The target was a bacterial Ada DNA repair metal-binding domain-containing protein. The site lay near its C-terminus, on a largely nonpolar surface of strands and loops.

Target sequence: MNVQTKPPRQNRMAPTGEIMSHPARGQLMGNRGCLHDDNGRLRQARWKTKAWISCQLEFRGRRRRIMSPRSYTELFFLDEATALAAGHRPCCECRREAAMAFRHAWQKGVAEVARMSEIDATLHTARIVPHTRRQRRISADIRDLPAGAFILHDGQPHLVRTGCVLPWSPDGYGMPTARPRIPVTVLTPAPILKTLAAGYRPEMAGAFA

Starting binder, a 71-residue minibinder with three helices: MKYSKKERELIKIIYNFYRLYKRNNGGFPPFTAEELKQIKEATKLLKELGQSLIAFFNKYRDLFEEQLRRD

Structure prediction before any mutation:
Amino acid sequence: MNVQTKPPRQNRMAPTGEIMSHPARGQLMGNRGCLHDDNGRLRQARWKTKAWISCQLEFRGRRRRIMSPRSYTELFFLDEATALAAGHRPCCECRREAAMAFRHAWQKGVAEVARMSEIDATLHTARIVPHTRRQRRISADIRDLPAGAFILHDGQPHLVRTGCVLPWSPDGYGMPTARPRIPVTVLTPAPILKTLAAGYRPEMAGAFA
Amino acid sequence: MKYSKKERELIKIIYNFYRLYKRNNGGFPPFTAEELKQIKEATKLLKELGQSLIAFFNKYRDLFEEQLRRD
Repeated sequence: MNVQTKPPRQNRMAPTGEIMSHPARGQLMGNRGCLHDDNGRLRQARWKTKAWISCQLEFRGRRRRIMSPRSYTELFFLDEATALAAGHRPCCECRREAAMAFRHAWQKGVAEVARMSEIDATLHTARIVPHTRRQRRISADIRDLPAGAFILHDGQPHLVRTGCVLPWSPDGYGMPTARPRIPVTVLTPAPILKTLAAGYRPEMAGAFA
Repeated sequence: MKYSKKERELIKIIYNFYRLYKRNNGGFPPFTAEELKQIKEATKLLKELGQSLIAFFNKYRDLFEEQLRRD
């Protein structure tokens, strides 16, 4: 039974692309434009822009009111690996070093021409099933996946780490488990997998955080 | 402090993995067969106690951090 005095807003993003309510906020925030009505309730759209970003929780010492009218809908992610699986890339302003590293790795693994608008367009094609709000999923051998990728295993997102996978929840990872030995459903979009394989190192929450 | 048998066993297992995690800069090396057995047992014990890993770890965080400091 949930005993919260005020329910958390529906703005916690899972690696599956599902937007959930949960008391835990995670380590990053971002947006896809304004997805809420004047009362702060989510509408049916799951993006209003192709620039899906991840940002620091605070920038220049400021926190802003969550889900204000006519403002971006703030989404929260457990960590960057979660944000990447959901199709978000680093913000060029508050996460400038990460954005430069992401672009550099993208150039090595995906395409030499890597303006952020081109990255966003490529990601959008790769992350969404056309004419739906569903996140695109592929199948792969886990041995071909870089650390930091997310898979769906036993109905639950799992973070790929060296030697193991970690079950994901909005408030943190569970006990590590052995890697599956069968092909897996992959949640992280293919261009992001190439970027991780080319050396981009995402921020990841600890198993004991 | 008084712990049940399940809690004492779980504390021992989780500390071993917490130490491994800390010594590997927030990651895990490939697991031995014994460690895989301990993972299964810890998962079972957490389910029997009705607690998530995070909830259990936070309950005993001071104990784990004190033990790590001495190790």

All structures were computed rather than measured, as was every gain or loss of binding. Each design carried three edits to the template, the best design so far, so outcomes belonged to the edits jointly. Residues numbered above 160 are the target's; the others are the binder's.

The first design combined I39F, A42F and I54L. In helix 2, Ile39 and Ala42 had rested on target Met175, Ile39 also on Pro176, while Ile54 in helix 3 grazed Asp171. The predicted interface after these edits was far less stable. No reliable pose emerged; two added rings may have crowded Met175.

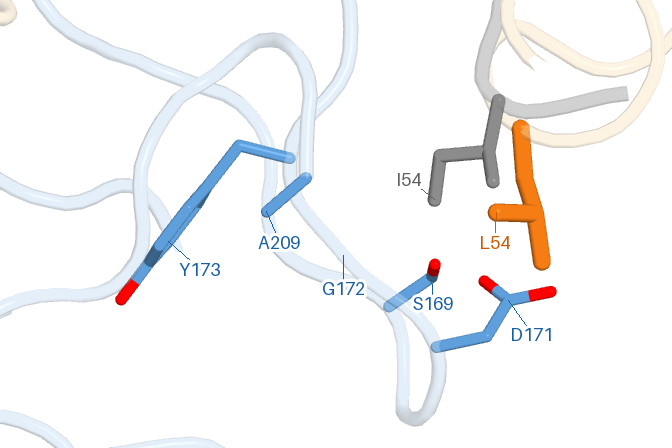
I54L overlaid on the template's pose near target Asp171 and Tyr173, with the old side chain gray, the new one orange and target residues blue. Only one of the repeated predictions is pictured each time, with dashes for its possible hydrogen bonds; a bond that most other predictions lack is treated as absent in the text.

The next design carried F17Y, F31L and L36G. Phe17 in helix 1 had contacted target Met175, loop residue Phe31 had covered Cys164 and Pro176, and Leu36 in helix 2 had brushed Ala178. This binder was a far weaker predicted hit than the template. Tyr17 kept Met175, but Leu31 and Gly36 made no lasting contact, probably because the smaller residues fell short of the surface.

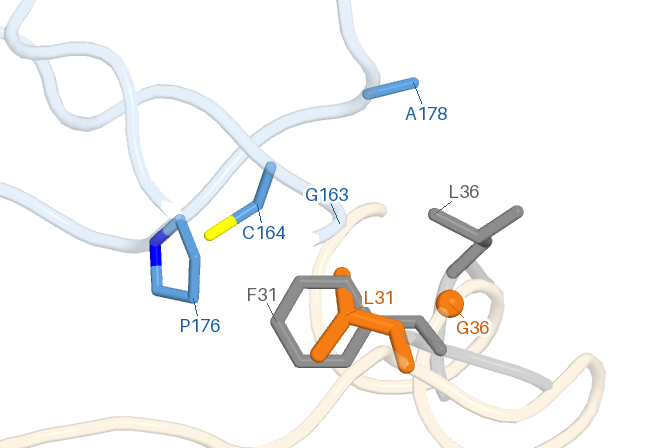
F31L and L36G beside target Cys164, Pro176 and Ala178.

F28M, F31M and L36F revisited Phe31 and Leu36 along with loop residue Phe28, which had spanned target Cys164, Leu166, Pro176, Ala207 and Phe208. The variant showed sharply reduced predicted binding. Met28 retained only Cys164 and Met31 only Pro176. Flexible chains apparently replaced the broad rings poorly, and Phe36 reaching Thr177 and Ala178 did not compensate.

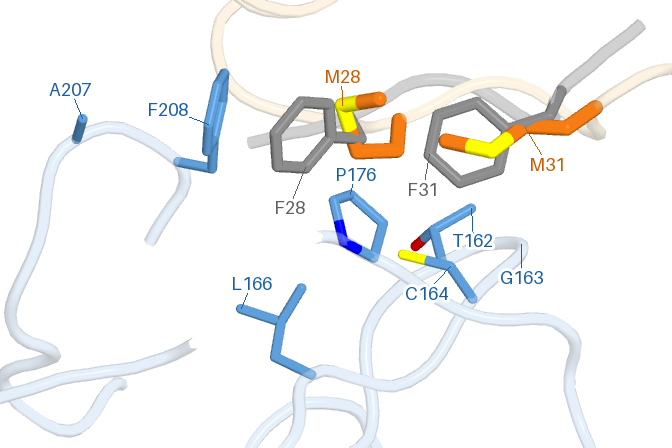
F28M and F31M among target Cys164, Leu166, Pro176 and Phe208.

F17V, P30E and N58W replaced Phe17 on target Met175, loop residue Pro30 at the edge of Gly163, and Asn58 in helix 3, which had no consistent partner. The binder ended up binding better in the prediction and became the template. Val17 met Met175, Pro176 and Phe208, Trp58 grazed Ala207, and Glu30 made no lasting contact. Elsewhere, Ile14 and Leu46 gained Met175 and Leu36 settled on Ala178, while Leu53 lost Phe208. The compact valine may have let the helices sit closer to the target.

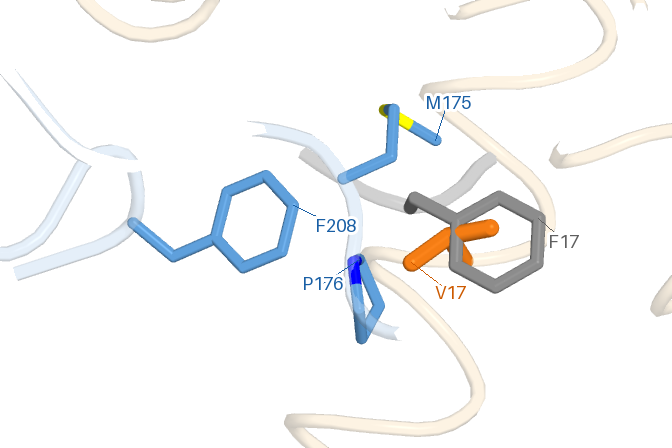
F17V against target Met175, Pro176 and Phe208.

G26D, L36G and L53K were made on this new template. The backbone of loop residue Gly26 had hydrogen-bonded to target Arg161, Leu36 had contacted Ala178, and Leu53 in helix 3 had lain against Gly174, Met175 and Ala207. The modelled interface was much less stable, with no dependable pose. A charge on the nonpolar patch or the loss of glycine's backbone freedom in the loop could have contributed.

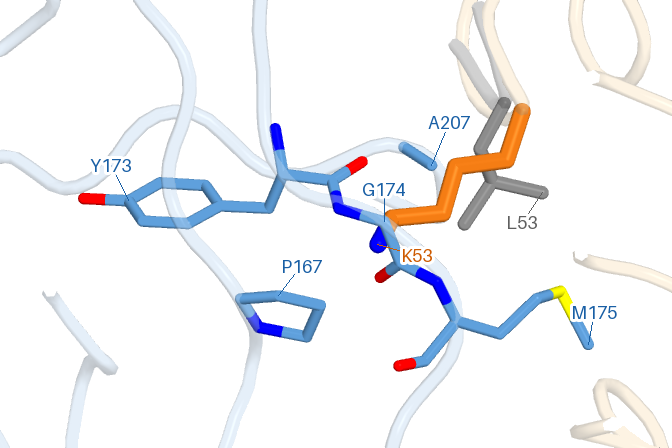
L53K overlaid on the template's pose near target Gly174, Met175 and Ala207.

I14A, F28M and I54V altered three contacts: Ile14 of helix 1 on target Met175, Ile54 on Ala207, and Phe28, which in this template touched Cys164, Pro176 and Phe208 and shared a backbone hydrogen bond with Thr162. The result was a much weaker computed hit. It could not be placed reliably, perhaps because all three edits removed nonpolar bulk.

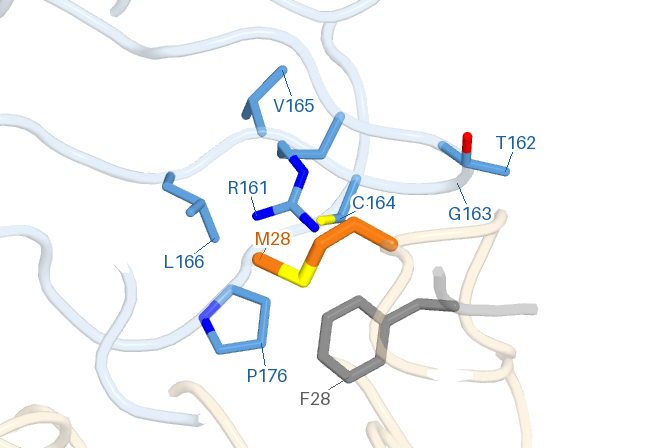
F28M overlaid on the template's pose near target Thr162, Cys164 and Pro176.

P29H, I39F and A42W changed loop residue Pro29, which had skimmed target Gly163, and the helix 2 pair facing Met175. This variant showed greatly reduced predicted binding, and its position was uncertain. As in the first design, aromatic side chains at 39 and 42 may have been too large.

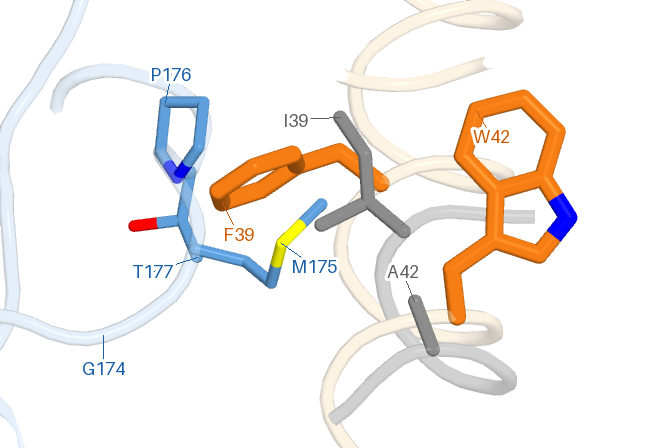
I39F and A42W overlaid on the template's pose near target Met175 and Pro176.

Y18S, F28V and W58Y replaced Tyr18 of helix 1, which had leaned on target Phe208, Phe28 over Cys164, Pro176 and Phe208, and Trp58 near Ala207. The binder was predicted to end up binding far worse. No trustworthy pose was found; removing two rings from around Phe208 was a plausible cause.

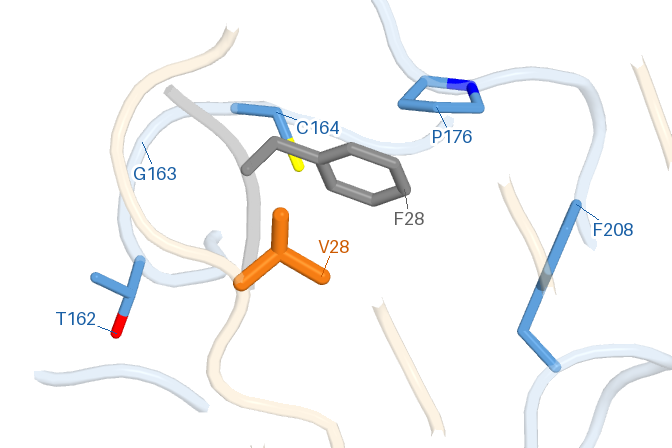
F28V beside target Cys164, Pro176 and Phe208.

F28Y, F31L and A42L changed both loop phenylalanines over target Cys164 and Pro176, together with Ala42 on Met175. The interface after these edits was predicted to be far less stable, and its contacts could not be assigned. Burying a hydroxyl, losing a ring or crowding Met175 might each have been costly.

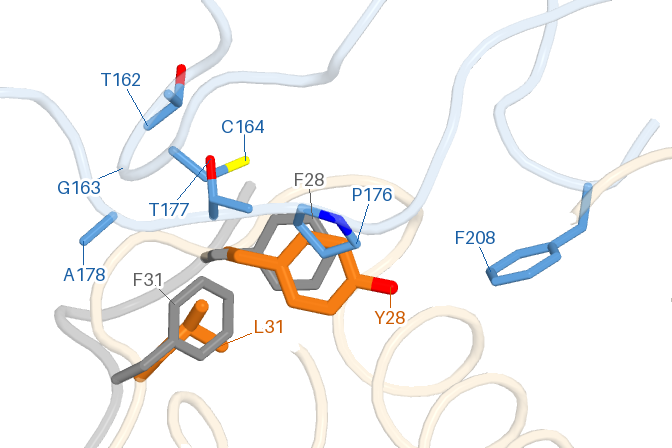
F28Y and F31L beside target Cys164, Pro176 and Phe208.

Y18F, F31Y and A42M acted on Tyr18 at target Phe208, Phe31 at Cys164 and Pro176, and Ala42 at Met175. This binder was a far weaker predicted hit, without a credible pose. The aromatic edits only removed or added a hydroxyl, so enlarging position 42 was again a suspect, though an unproven one.

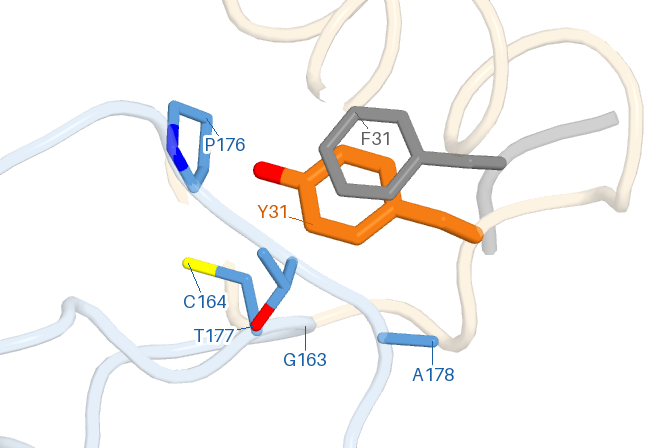
F31Y overlaid on the template's pose near target Cys164 and Pro176.

V17F restored the starting residue where Val17 had met target Met175, Pro176 and Phe208, while L36M and L46G replaced helix 2 leucines on Ala178 and Met175, respectively. The variant showed much lower computed binding and no well-defined placement. The ring may have undone the closer fit, and glycine could have both uncovered Met175 and loosened the helix.

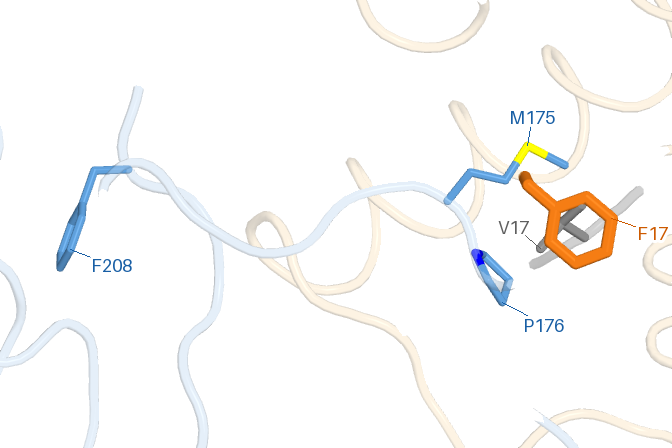
V17F against target Met175, Pro176 and Phe208.

P29A, F57Y and W58F followed. Phe57 in helix 3 had pressed against target Ala207 and Phe208, whereas Pro29 and Trp58 only brushed Gly163 and Ala207, respectively. In the model, the binder ended up binding much worse. Its pose was unresolved, so contacts did not explain why such modest edits cost so much.

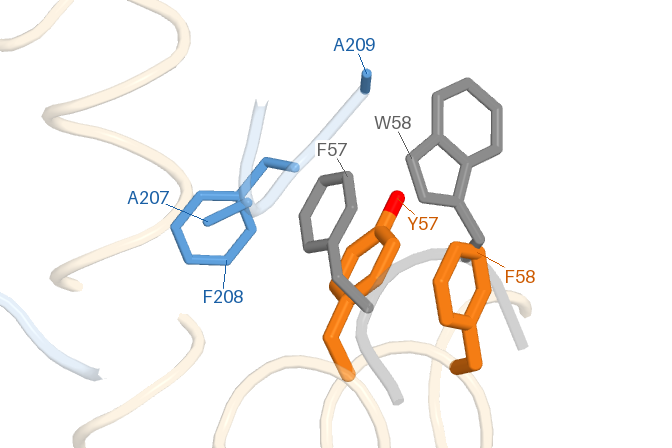
F57Y and W58F beside target Ala207, Phe208 and Ala209.

F28M, L46M and I54V replaced Phe28 over target Cys164, Pro176 and Phe208, Leu46 on Met175, and Ile54 on Ala207. The computed interface was far less stable and lacked a reliable pose. Every design that replaced Phe28 had fared badly, suggesting that its flat, nonpolar ring mattered.

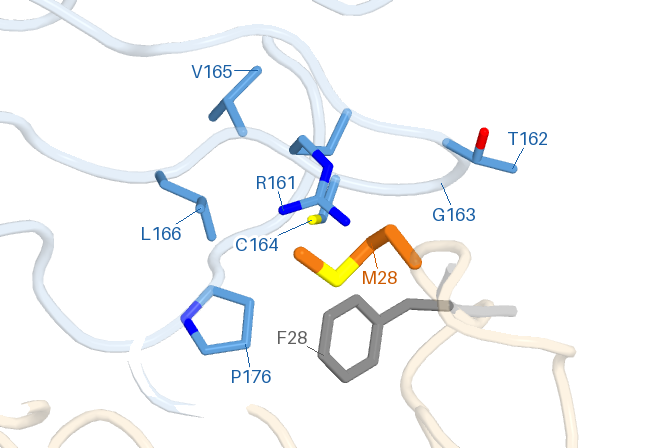
F28M overlaid on the template's pose near target Cys164, Leu166 and Pro176.

Y18S, Y21V and F57R exchanged three rings that had surrounded target Phe208, two from helix 1 and one from helix 3. The binder was a much weaker predicted hit. Ser18 and Arg57 still touched Phe208, Arg57 hydrogen-bonded to the Ala207 backbone, and Val21 met Pro176 and bonded through its backbone to Arg161. Leu53 gained Phe208, but Ile14 lost Met175 and Gly26 lost Arg161. The new polar contacts apparently could not replace the aromatic enclosure.

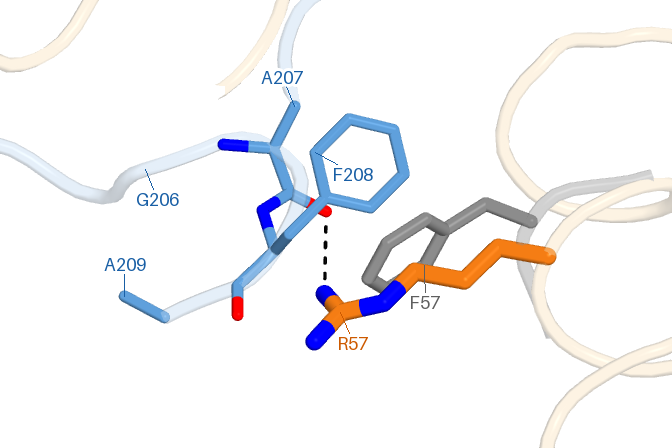
F57R near target Ala207 and Phe208, with the template overlaid on the new pose.

I13L, F31G and F57Y changed Ile13 of helix 1, at the fringe of target Met175, Phe31 on Cys164 and Pro176, and Phe57 on Ala207 and Phe208. The variant showed greatly reduced modelled binding. The binder shifted, and none of the new residues held a contact. Tyr18 reached Ala207 and Tyr21 hydrogen-bonded to Arg161 and the Phe208 backbone, but Ile14 and Ile39 left Met175 and Phe28 left Phe208. The lost nonpolar packing probably outweighed these gains.

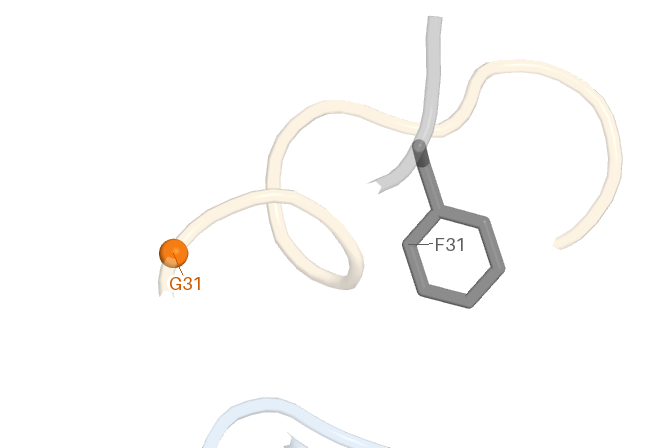
F31G with the template overlaid on the new pose and no target residue near enough to draw.

G27E, L36W and I54Q replaced loop residue Gly27, which had skimmed target Thr162, Leu36 on Ala178, and Ile54 on Ala207. The binder ended up with better predicted binding and became the template. Glu27 formed a salt bridge with Arg161, Trp36 spread across Cys164, Pro176, Thr177 and Ala178, and Gln54 lay on Gly172 while hydrogen-bonding to the backbones of Tyr173 and Ala207. Tyr21 gained packing and a hydrogen bond at Ala207, and Phe28 regained Leu166, although Val17 and Ala42 eased off Met175 and Leu53 left Ala207. The gain plausibly came from adding matched polar partners and a broad ring around a largely preserved nonpolar core.

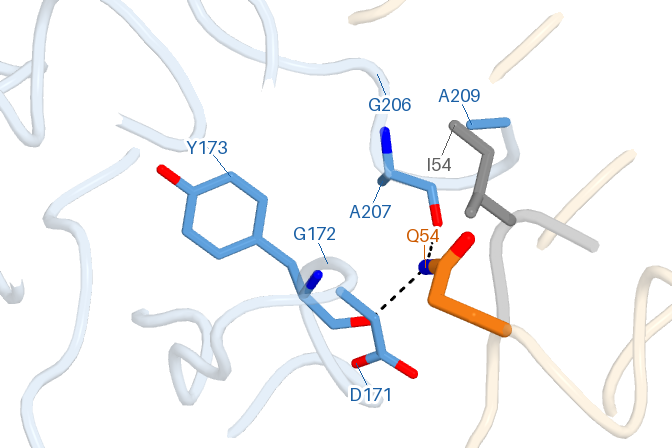
I54Q among target Gly172, Tyr173 and Ala207.

W36I, Q54L and F57Y then altered Trp36 on the patch around target Pro176, Gln54 between the Tyr173 and Ala207 backbones, and Phe57 on Phe208. The predicted interface was much less stable. Ile36 reached only Ala178, while Leu54 and Tyr57 touched Phe208. The smaller footprint at 36 and leucine's inability to form side-chain hydrogen bonds were likely reasons.

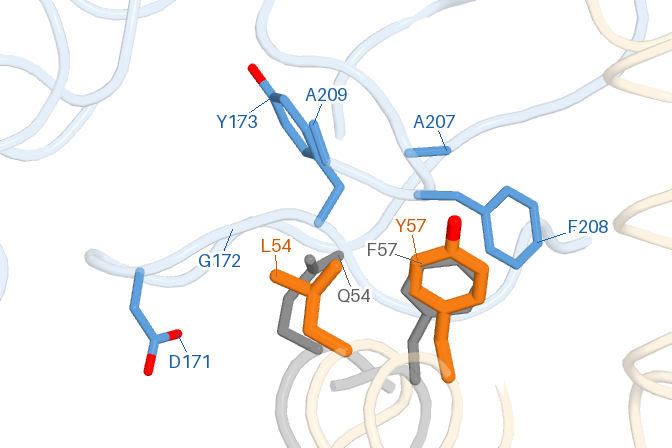
Q54L and F57Y near target Tyr173, Ala207 and Phe208.

E30Q, A42D and L53A changed Glu30 and Ala42, in light contact with target Gly163 and Met175, respectively, and Leu53, which had covered Gly174, Met175 and Phe208. This binder was a far weaker computed hit than the template. Gln30 grazed Thr162 and Gly163, Asp42 grazed Met175, and Ala53 kept only Met175. Shortening the leucine probably left a gap, and a carboxylate beside methionine may have added a penalty.

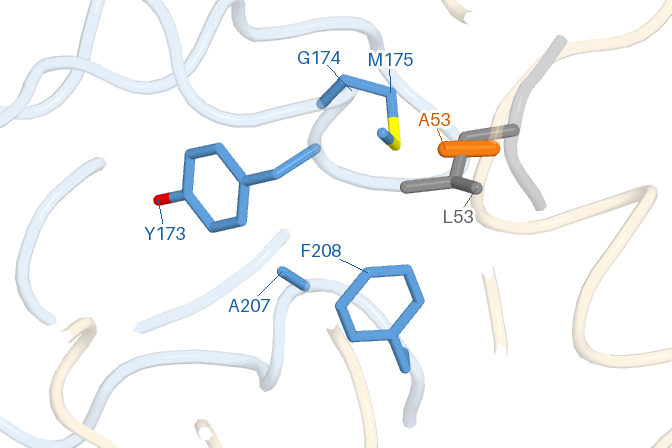
L53A beside target Gly174, Met175 and Phe208.

The best design overall carried F17V, P30E and N58W together with G27E, L36W and I54Q. It was predicted to bind better than the starting binder, and its interface was modelled with confidence.

Final sequence: MKYSKKERELIKIIYNVYRLYKRNNGEFPEFTAEEWKQIKEATKLLKELGQSLQAFFWKYRDLFEEQLRRD

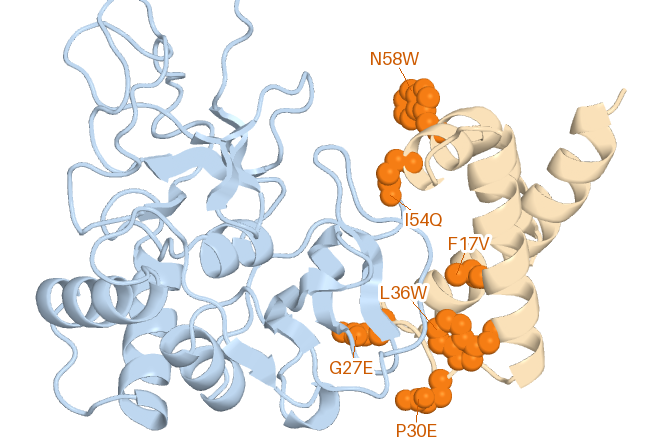
The final complex, with the target pale blue, the binder pale orange and side chains that differ from the start shown as orange spheres.

The predictions favored a binder that covered target Met175, Pro176 and Phe208 with closely fitted nonpolar side chains. Aliphatic residues suited Met175, which was held by Ile14, Ile39, Leu46 and Leu53, with a compact Val17 nearby on Pro176 and Phe208. Aromatic residues suited the flanks: Tyr18, Tyr21 and Phe57 around Phe208, and Phe28, Phe31 and Trp36 over the patch formed by Cys164 and Pro176. Polar groups were favored where they added partners while sparing this packing, as with the Gly26 backbone and acidic Glu27 at Arg161, and the Gln54 amide at the Tyr173 and Ala207 backbones.

The predictions disfavored designs that replaced Phe28, Phe31 or Phe57, even with tyrosine, put a ring at 39, or gave position 42 more bulk or a charge. They also disfavored those that shortened the side chains around Met175 or placed a charge among them. Because no edit was tested alone, these preferences were best supported where they recurred across designs, at binder positions 28, 31, 42 and 57.